User: Here are the target and a 69-residue minibinder.

Target, a Butyrivibrio pseudouridine synthase: MEEIRINKYISKSGVCSRRAADKLINEGHVTINGVVAETGSKVTEKDIVRIDDDIINLIKDIKVYAFYKPVGYISSLSDEQGTGIASFLPQGMGLFPVGRLDKDSEGLMLITNDGNLMNEILNASNGHEKEYIVTTRQKFNNDFLVKMAKGVPITNRATGKKIITAPCKTEALEDNSFKITIIQGLNRQIRRMCGYFDIDVVSLKRVRIMNIMLGNMRPGELKELSQSELIKLRRMLEKV

Starting binder: DDDDDDPEKISNLFKKFMKKYKKLKKKGKYKKIRKEAKKALKKIKKLKPENEELKDSLAEYLEYVIKQV

The two are predicted to dock like this:
Amino acid sequence: MEEIRINKYISKSGVCSRRAADKLINEGHVTINGVVAETGSKVTEKDIVRIDDDIINLIKDIKVYAFYKPVGYISSLSDEQGTGIASFLPQGMGLFPVGRLDKDSEGLMLITNDGNLMNEILNASNGHEKEYIVTTRQKFNNDFLVKMAKGVPITNRATGKKIITAPCKTEALEDNSFKITIIQGLNRQIRRMCGYFDIDVVSLKRVRIMNIMLGNMRPGELKELSQSELIKLRRMLEKV
Amino acid sequence: DDDDDDPEKISNLFKKFMKKYKKLKKKGKYKKIRKEAKKALKKIKKLKPENEELKDSLAEYLEYVIKQV
């Protein structure tokens, strides 16, 4: 079994630098299989490493990709409900979509091989931002954007109960478009919010999830996150 | 069941599975992984959360794990 030093293990997990890891070790915050680690301790892949109560895993076991989902594809690895996205993904890597975009929507999806990361990103109670560019059929004014930002009454599909959407950010763009940043993930939320004002959505494109930007990606493109992007993503998931 | 639409319940059930999965995978106990994944999947499928996105995504992941072991 290949052994590595505990400070390198912690650094490769994306939690902190090697120097910060040594500080955590010296302060008694790090355990290996329930035993407090010492500076210079070594670990293998079979060991369980914790900082306090949190299990720490090597980043090299975690892959996250940015994917531009084209219009017309369902956000599923299965083709049973329509044309899925499996053909865009490399096989044999255990990759899964993180969440969904509607068939008629497009833009940024995250793809990962890590179920814990998927679970953490999708848990909307953590307030993770998602940013969209919305193009409408009708012209709109600033009053519409202000009302959208304050919250809009919509009906919860699962319960039939009326709710008011959480406050969000809006910004006018050119050509009947606006940018909207939400932390909520209700089914077809933006389309339903616009519908309350009799505004039809012509296109809906997700351009950001947390720190990850769609950028200049083309439809159908898959790009692995840089290490700095992944580290920042992990830090944002740990902030509550 | 009163907790059927609680998204935190699904997330917590899945976290419990992931802790067992990682431990069992390190030990090479793949039959037990399949059993635990089926158990978690059954529990998650019974829930009717407001946000079905989380349920469907986690269920699909569990189905993949069952097929791989």
């Amino acid at each position: 079994m290949e052994e590595i030093r505990i400070n390198k293990y912690i650094s490769k997990s994306g939690v902190c630098s090697r120097r910060a890891a040594d500080k955590l070790i010296n302060e008694g915050h790090v355990t290996i299989n329930g035993v407090v680690a010492e500076t210079g301790s070594k670990v293998t892949e079979k060991d369980i490493v914790r900082i306090d109560d949190d299990i720490i895993n090597l980043i090299k076991d975690i892959k996250v990709y940015a994917f531009y989902k084209p219009v017309g594809y369902i956000s599923s690895l299965s083709d049973e409900q329509g044309t899925g996205i499996a053909s865009f993904l490399p096989q044999g890597m255990g990759l899964f979509p993180v969440g969904r975009l509607d068939k008629d929507s497009e833009g940024l999806m995250l793809i990962t091989n890590d179920g814990n990361l998927m679970n953490e990103i999708l848990n909307a109670s953590n307030g993770h931002e998602k940013e969209y560019i919305v193009t409408t059929r009708q012209k709109f004014n600033n009053d519409f954007l202000v009302k959208m930002a304050k919250g809009v009454p919509i009906t919860n599909r699962a319960t039939g109960k009326k709710i008011i959407t959480a406050p969000c950010k809006t910004e006018a763009l050119e050509d009947n478009s606006f940018k909207i940043t939400i932390i909520q993930g209700l089914n077809r939320q933006i389309r339903r919010m616009c519908g309350y004002f009799d505004i039809d959505v012509v296109s809906l494109k997700r351009v950001r999830i947390m720190n990850i930007m769609l950028g200049n990606m083309r439809p159908g493109e898959l790009k692995e996150l840089s290490q700095s992007e992944l580290i920042k993503l992990r830090r944002m998931l740990e902030k509550v | 069941d009163d907790d059927d639409d609680d998204p935190e319940k699904i997330s917590n059930l899945f976290k419990k599975f992931m802790k067992k999965y990682k431990k069992l995978k390190k030990k090479g106990k793949y039959k037990k992984i399949r059993k635990e994944a089926k158990k978690a999947l059954k529990k998650i499928k019974k829930l009717k959360p407001e946000n079905e996105e989380l349920k469907d995504s986690l269920a699909e992941y569990l189905e993949y794990v069952i097929k791989q072991v």

Where do they meet?

Expert: The binder's first and third helices lie against the target's helical stretch around Gly115, Asn119 and Leu122, and loops carrying Phe96 and Arg100. All structures and outcomes here are computed, with no experiment behind them. Each round mutates the parent, the best binder so far.

User: The first round is E60D/Y61F. Glu60 grazes target Arg100, and Tyr61 packs against target Phe96, Gly115 and Met118. Is predicted binding worse or better?

Expert: Worse, so the parent stays. Asp60 gains a salt bridge to Arg100 and Phe61 keeps the ring's partners, so the contacts don't explain the drop.

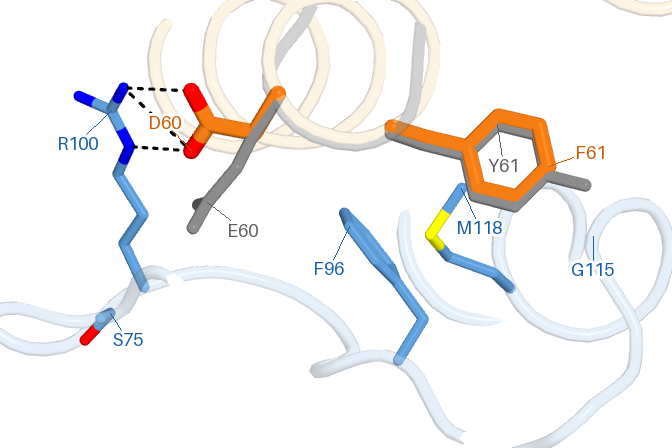
E60D/Y61F near target Phe96, Arg100 and Met118, with old side chains gray, new ones orange and target residues blue. The close-ups each come from a single predicted structure, whose polar contacts are dashed; some don't hold up in repeat predictions, and the text doesn't count them.

User: Met18 rests on target Asn116, while Ser57 only brushes target Gly99, Met118 and Leu122. How would you rate M18D/S57T?

Expert: Most likely beneficial in the model, and it becomes the parent. Thr57 packs against all three, its extra methyl perhaps filling a gap. Asp18 keeps Asn116 but sits near the like-charged target Asp114. The pose shifts, and binder Lys22 pairs with Asp114. Neither mutation can take sole credit.

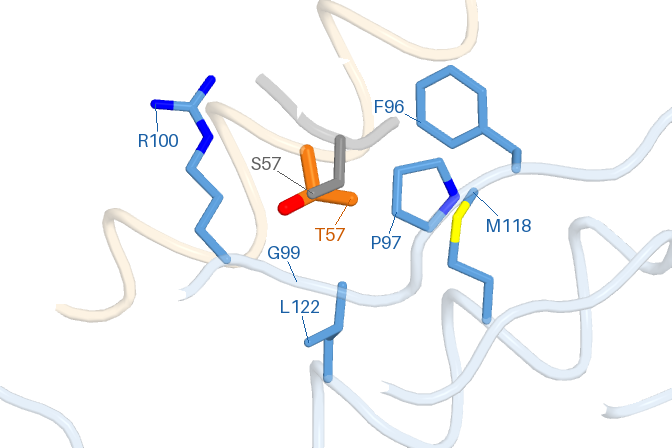
S57T beside target Gly99, Met118 and Leu122.

User: Next is F14A/D18Y/Y64W. Phe14 covers target Gly115 and Asn119, Asp18 touches target Asn116, and Tyr64 meets target Leu77 and Phe96. Is this a poorer binder than the parent?

Expert: Yes, far poorer by prediction. Tyr18 and Trp64 add contacts, but Ala14 leaves Gly115, the pose moves and the Lys22 salt bridge breaks. Glycine leaves room for a ring to lie flat, which alanine probably cannot fill.

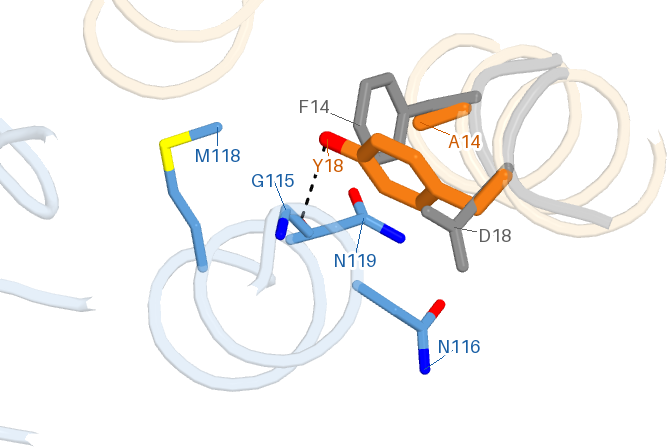
D18Y and F14A by target Gly115, Asn116 and Asn119.

User: Glu53 packs against target Gly99 and Leu122 and hydrogen-bonds to target Arg100's backbone. Asp56 skims that arginine, while Glu60 salt-bridges it and hydrogen-bonds to target Ser76. Does E53P/D56E/E60M enhance binding?

Expert: No, it reduces predicted binding. Glu56 reaches Arg100, but the pose shifts, Pro53 loses its predecessor's contacts and Met60 merely rests on Ser76. The lost polar bonds plausibly outweigh the new one.

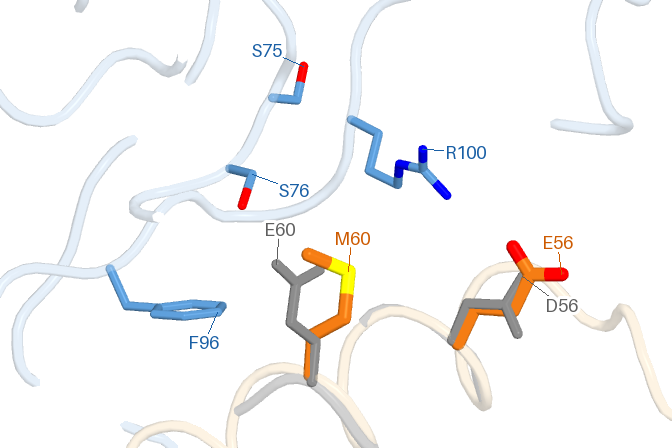
E60M and D56E near target Ser76, Phe96 and Arg100.

User: Can I order F14N/L54V without risking binding? Phe14 lies on target Gly115 and Asn119, Leu54 on target Leu122 and Asn123.

Expert: No, predicted binding falls sharply. No reliable pose emerges, so there are no contacts to read. Shrinking two hydrophobic side chains together may remove too much packing.

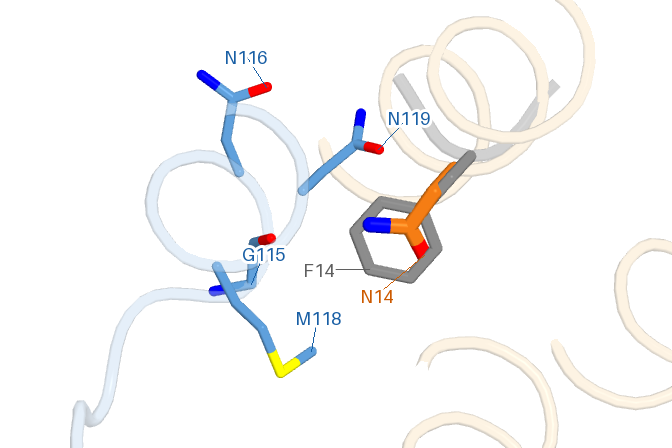
F14N beside target Gly115 and Asn119.

User: Does D18F/E53Q/E60K do anything to binding? Asp18 touches target Asn116, while Glu53 and Glu60 both hold target Arg100.

Expert: Yes, it is predicted to weaken it. Phe18 adds target Gly115, and Gln53 keeps the backbone bond but leaves target Leu122. Lys60 loses the bonds to target Ser76 and Arg100, and the shifted pose breaks Lys22's salt bridge. A positive charge probably suits the arginine's neighborhood poorly.

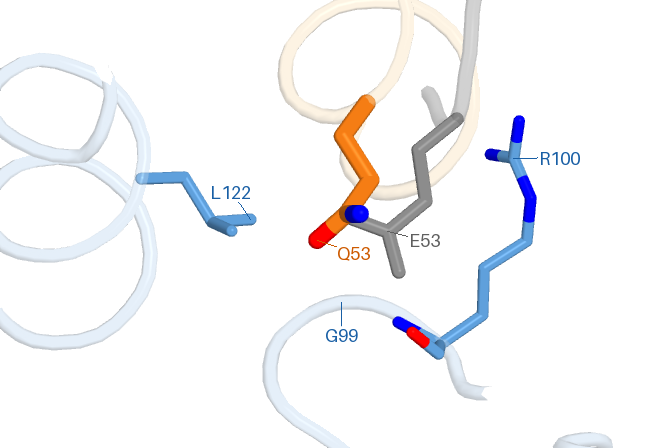
E53Q near target Gly99, Arg100 and Leu122.

User: F14E/E53N/E60L replaces the ring over target Gly115 and those same two glutamates. Better or worse?

Expert: Much worse in the prediction, with no dependable pose. Burying a charge at 14 could be costly, as could losing the acids, but their effects can't be separated.

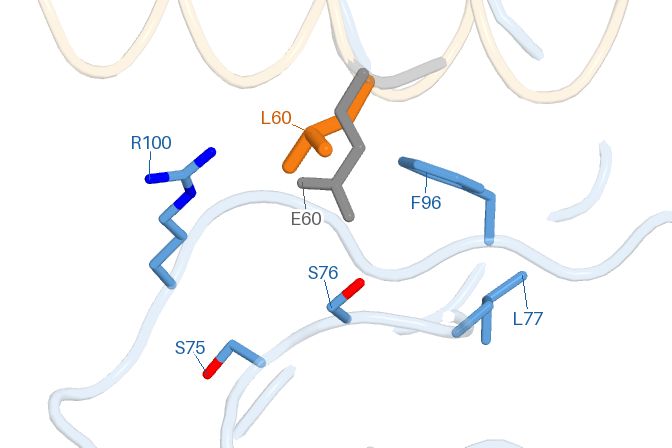
E60L near target Ser76, Phe96 and Arg100.

User: Pro7 grazes target Asn123, Ile10 has no lasting contact, and Asp56 skims target Arg100. What is your rating of P7N/I10V/D56E?

Expert: Probably beneficial, as modelled, and all three carry forward. Asn7 and Val10 gain no contacts, while the longer Glu56 forms a salt bridge with Arg100. That is the likeliest cause, though not isolated. Unlike in round four, Glu53 and Glu60 remain.

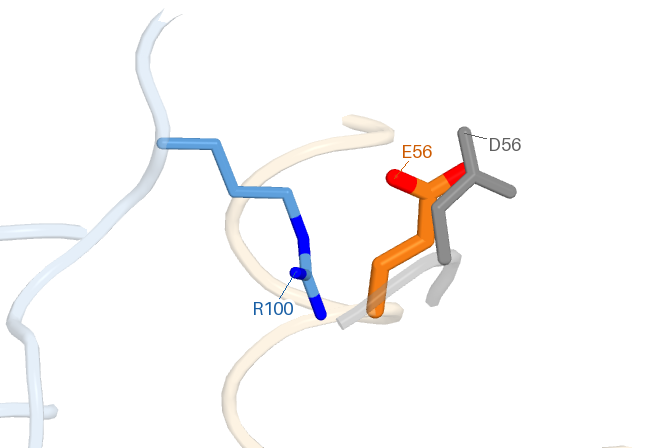
D56E with target Arg100.

User: Glu8 hydrogen-bonds to target Asn123, Lys22 pairs with target Asp114, and Leu54 leans on target Leu122. Is E8D/K22I/L54W poorer than the new parent?

Expert: Yes, a far poorer predicted binder. Asp8 and Ile22 lose their partners. Trp54 hydrogen-bonds to target Asn119, but binder Ser11 loses its bonds to that residue, suggesting that the bulky ring disturbs its neighbors.

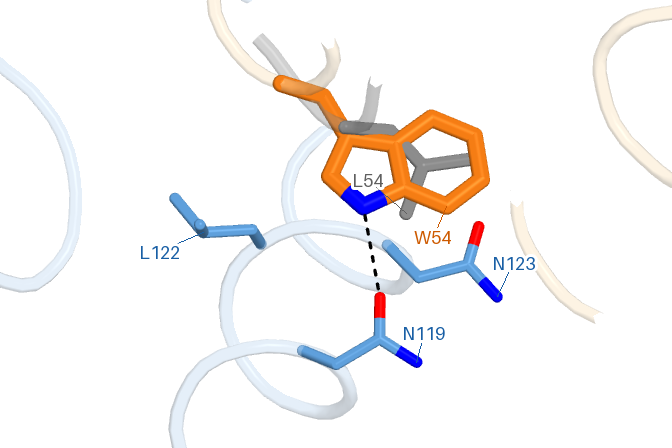
L54W by target Asn119, Leu122 and Asn123.

User: Does E8D/F14L/L58R enhance binding? Glu8 bonds to target Asn123, and Phe14 and Leu58 both press on target Asn119.

Expert: No, computed binding drops steeply, and no pose is trustworthy. Arginine may be too long and charged for this spot, and leucine may not substitute for a flat ring.

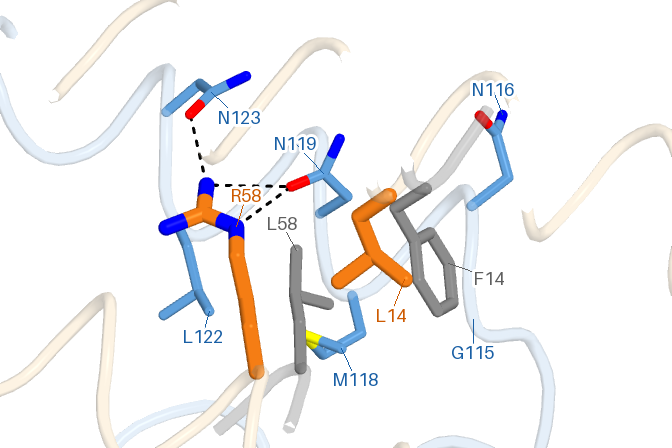
L58R and F14L around target Gly115, Asn119 and Leu122.

User: Asp3 makes no steady contact, and Lys25 brushes target Ser11 and Gly14. Is D3L/K25L safe to order?

Expert: Yes, predicted binding holds steady, though the parent stays. Leu3 picks up target Thr159 and Leu25 has no steady partner. Both positions seem peripheral.

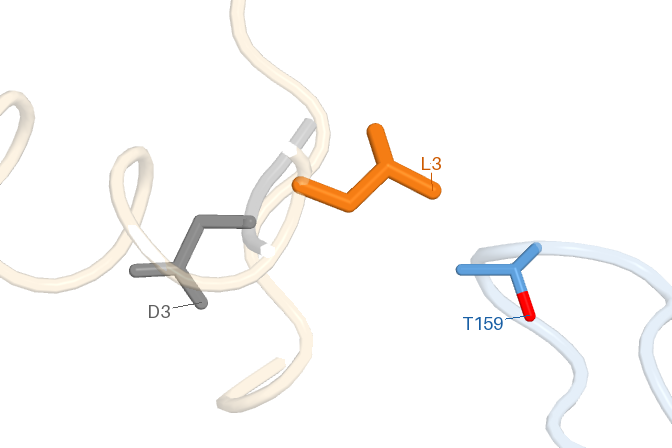
D3L next to target Thr159.

User: Glu8 bonds to target Asn123, Thr57 meets target Gly99, Met118 and Leu122, and Tyr61 covers target Phe96, Gly115 and Met118. Does E8S/T57S/Y61L change anything?

Expert: Yes, it greatly weakens modelled binding. Ser8 loses the bond, Ser57 keeps only Met118, and Leu61 leaves Gly115. These smaller side chains probably underfill the interface.

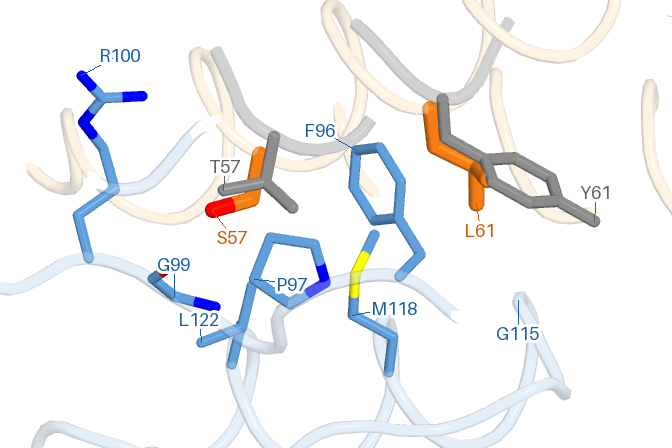
T57S and Y61L among target Phe96, Gly99, Gly115 and Met118.

User: Lys25 grazes target Ser11 and Gly14, and Lys67 grazes target Glu80. Is binding better or worse with K25L/K67R?

Expert: Neither; the prediction is about unchanged, and the parent remains. Neither new residue holds a contact, so those glancing touches apparently matter little.

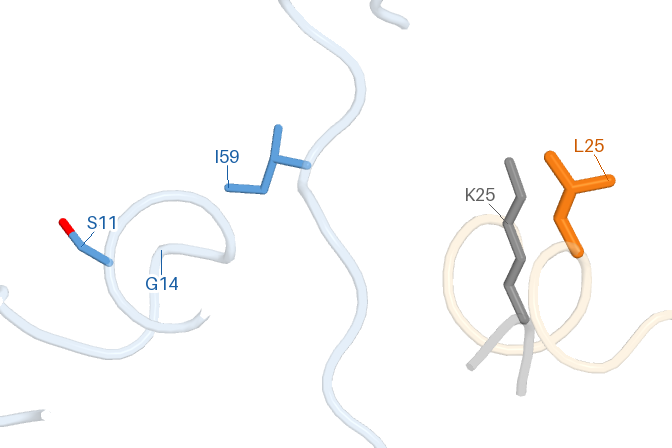
K25L near target Ser11 and Gly14.

User: Rate Y30F/E53K. Tyr30 rests on target Ser17, and Glu53 contacts target Gly99, Arg100 and Leu122.

Expert: Most likely harmful to predicted binding. Phe30 loses Ser17, and Lys53 trades its site for target Gly185. Binder Asn51 also loses its bond to Leu122's backbone. Repulsion from Arg100 may contribute.

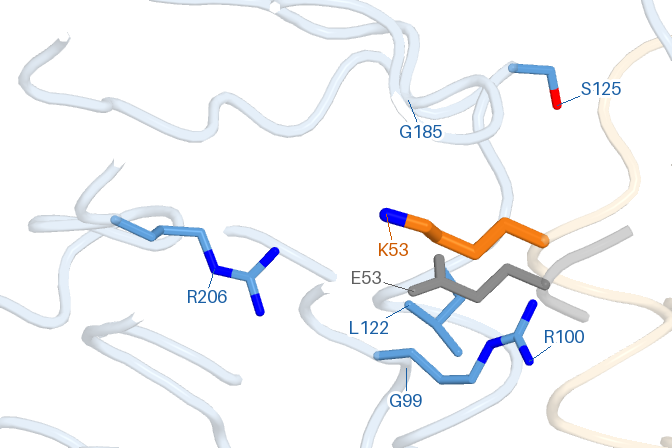
E53K with target Arg100, Leu122 and Gly185.

User: Leu58 touches target Asn119, Glu60 bonds to target Ser76 and Arg100, and Val69 brushes target Ser17. Is L58K/E60Q/V69P a poorer binder?

Expert: Yes, much poorer as computed, with no convincing pose. Lysine brings charge into a packed spot and glutamine cannot form a salt bridge; either could be responsible.

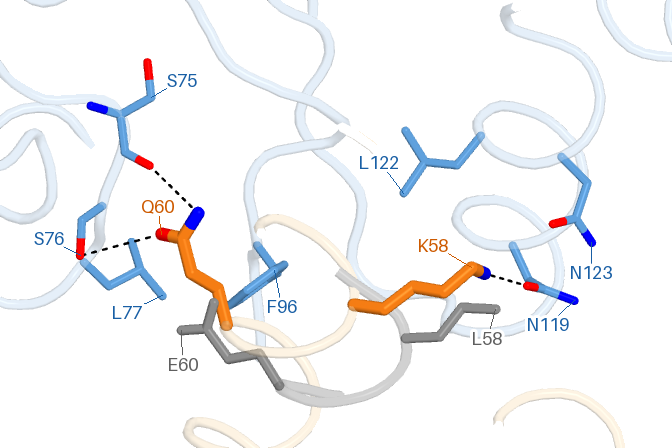
E60Q and L58K near target Ser76, Phe96 and Asn119.

User: Leu54 sits on target Leu122 and Leu58 on target Asn119. Does L54A/L58Y improve binding?

Expert: No, it reduces predicted binding greatly. Tyr58 hydrogen-bonds to Asn119 and reaches Leu122, but Ala54 scarcely touches Leu122 and binder Tyr61 leaves target Gly115. Moving bulk between these positions seems to spoil the fit.

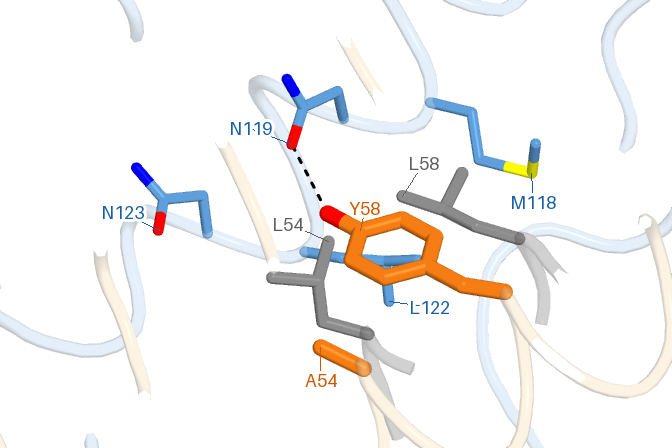
L58Y and L54A beside target Asn119 and Leu122.

User: Which design comes out best, and what does this target want?

Expert: The round-eight design, carrying P7N/I10V/M18D/D56E/S57T, has a confidently modelled interface and better predicted binding than the start.

Final binder: DDDDDDNEKVSNLFKKFDKKYKKLKKKGKYKKIRKEAKKALKKIKKLKPENEELKETLAEYLEYVIKQV

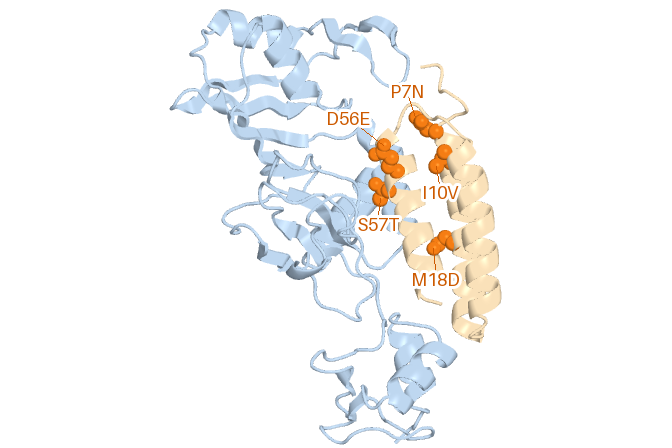
The final complex, with the target pale blue, the binder pale orange and side chains that differ from the start as orange spheres.

The predictions favor a close-fitting center: aromatic Phe14 and Tyr61 over target Gly115, Thr57 against target Gly99, Met118 and Leu122, and leucines at 54 and 58 on target Leu122 and Asn119. Around it, they favor glutamates at 53, 56 and 60 engaging target Arg100, binder Ser11 and Glu8 hydrogen-bonding to target Asn119 and Asn123, and Lys22 pairing with target Asp114. Binder positions 3, 25 and 67 appear tolerant.

They disfavor lysines near Arg100, charges at 14 or 58, and shrinking or enlarging the central side chains, even when new contacts appear. Every round combines mutations, so these preferences for individual positions remain inferences.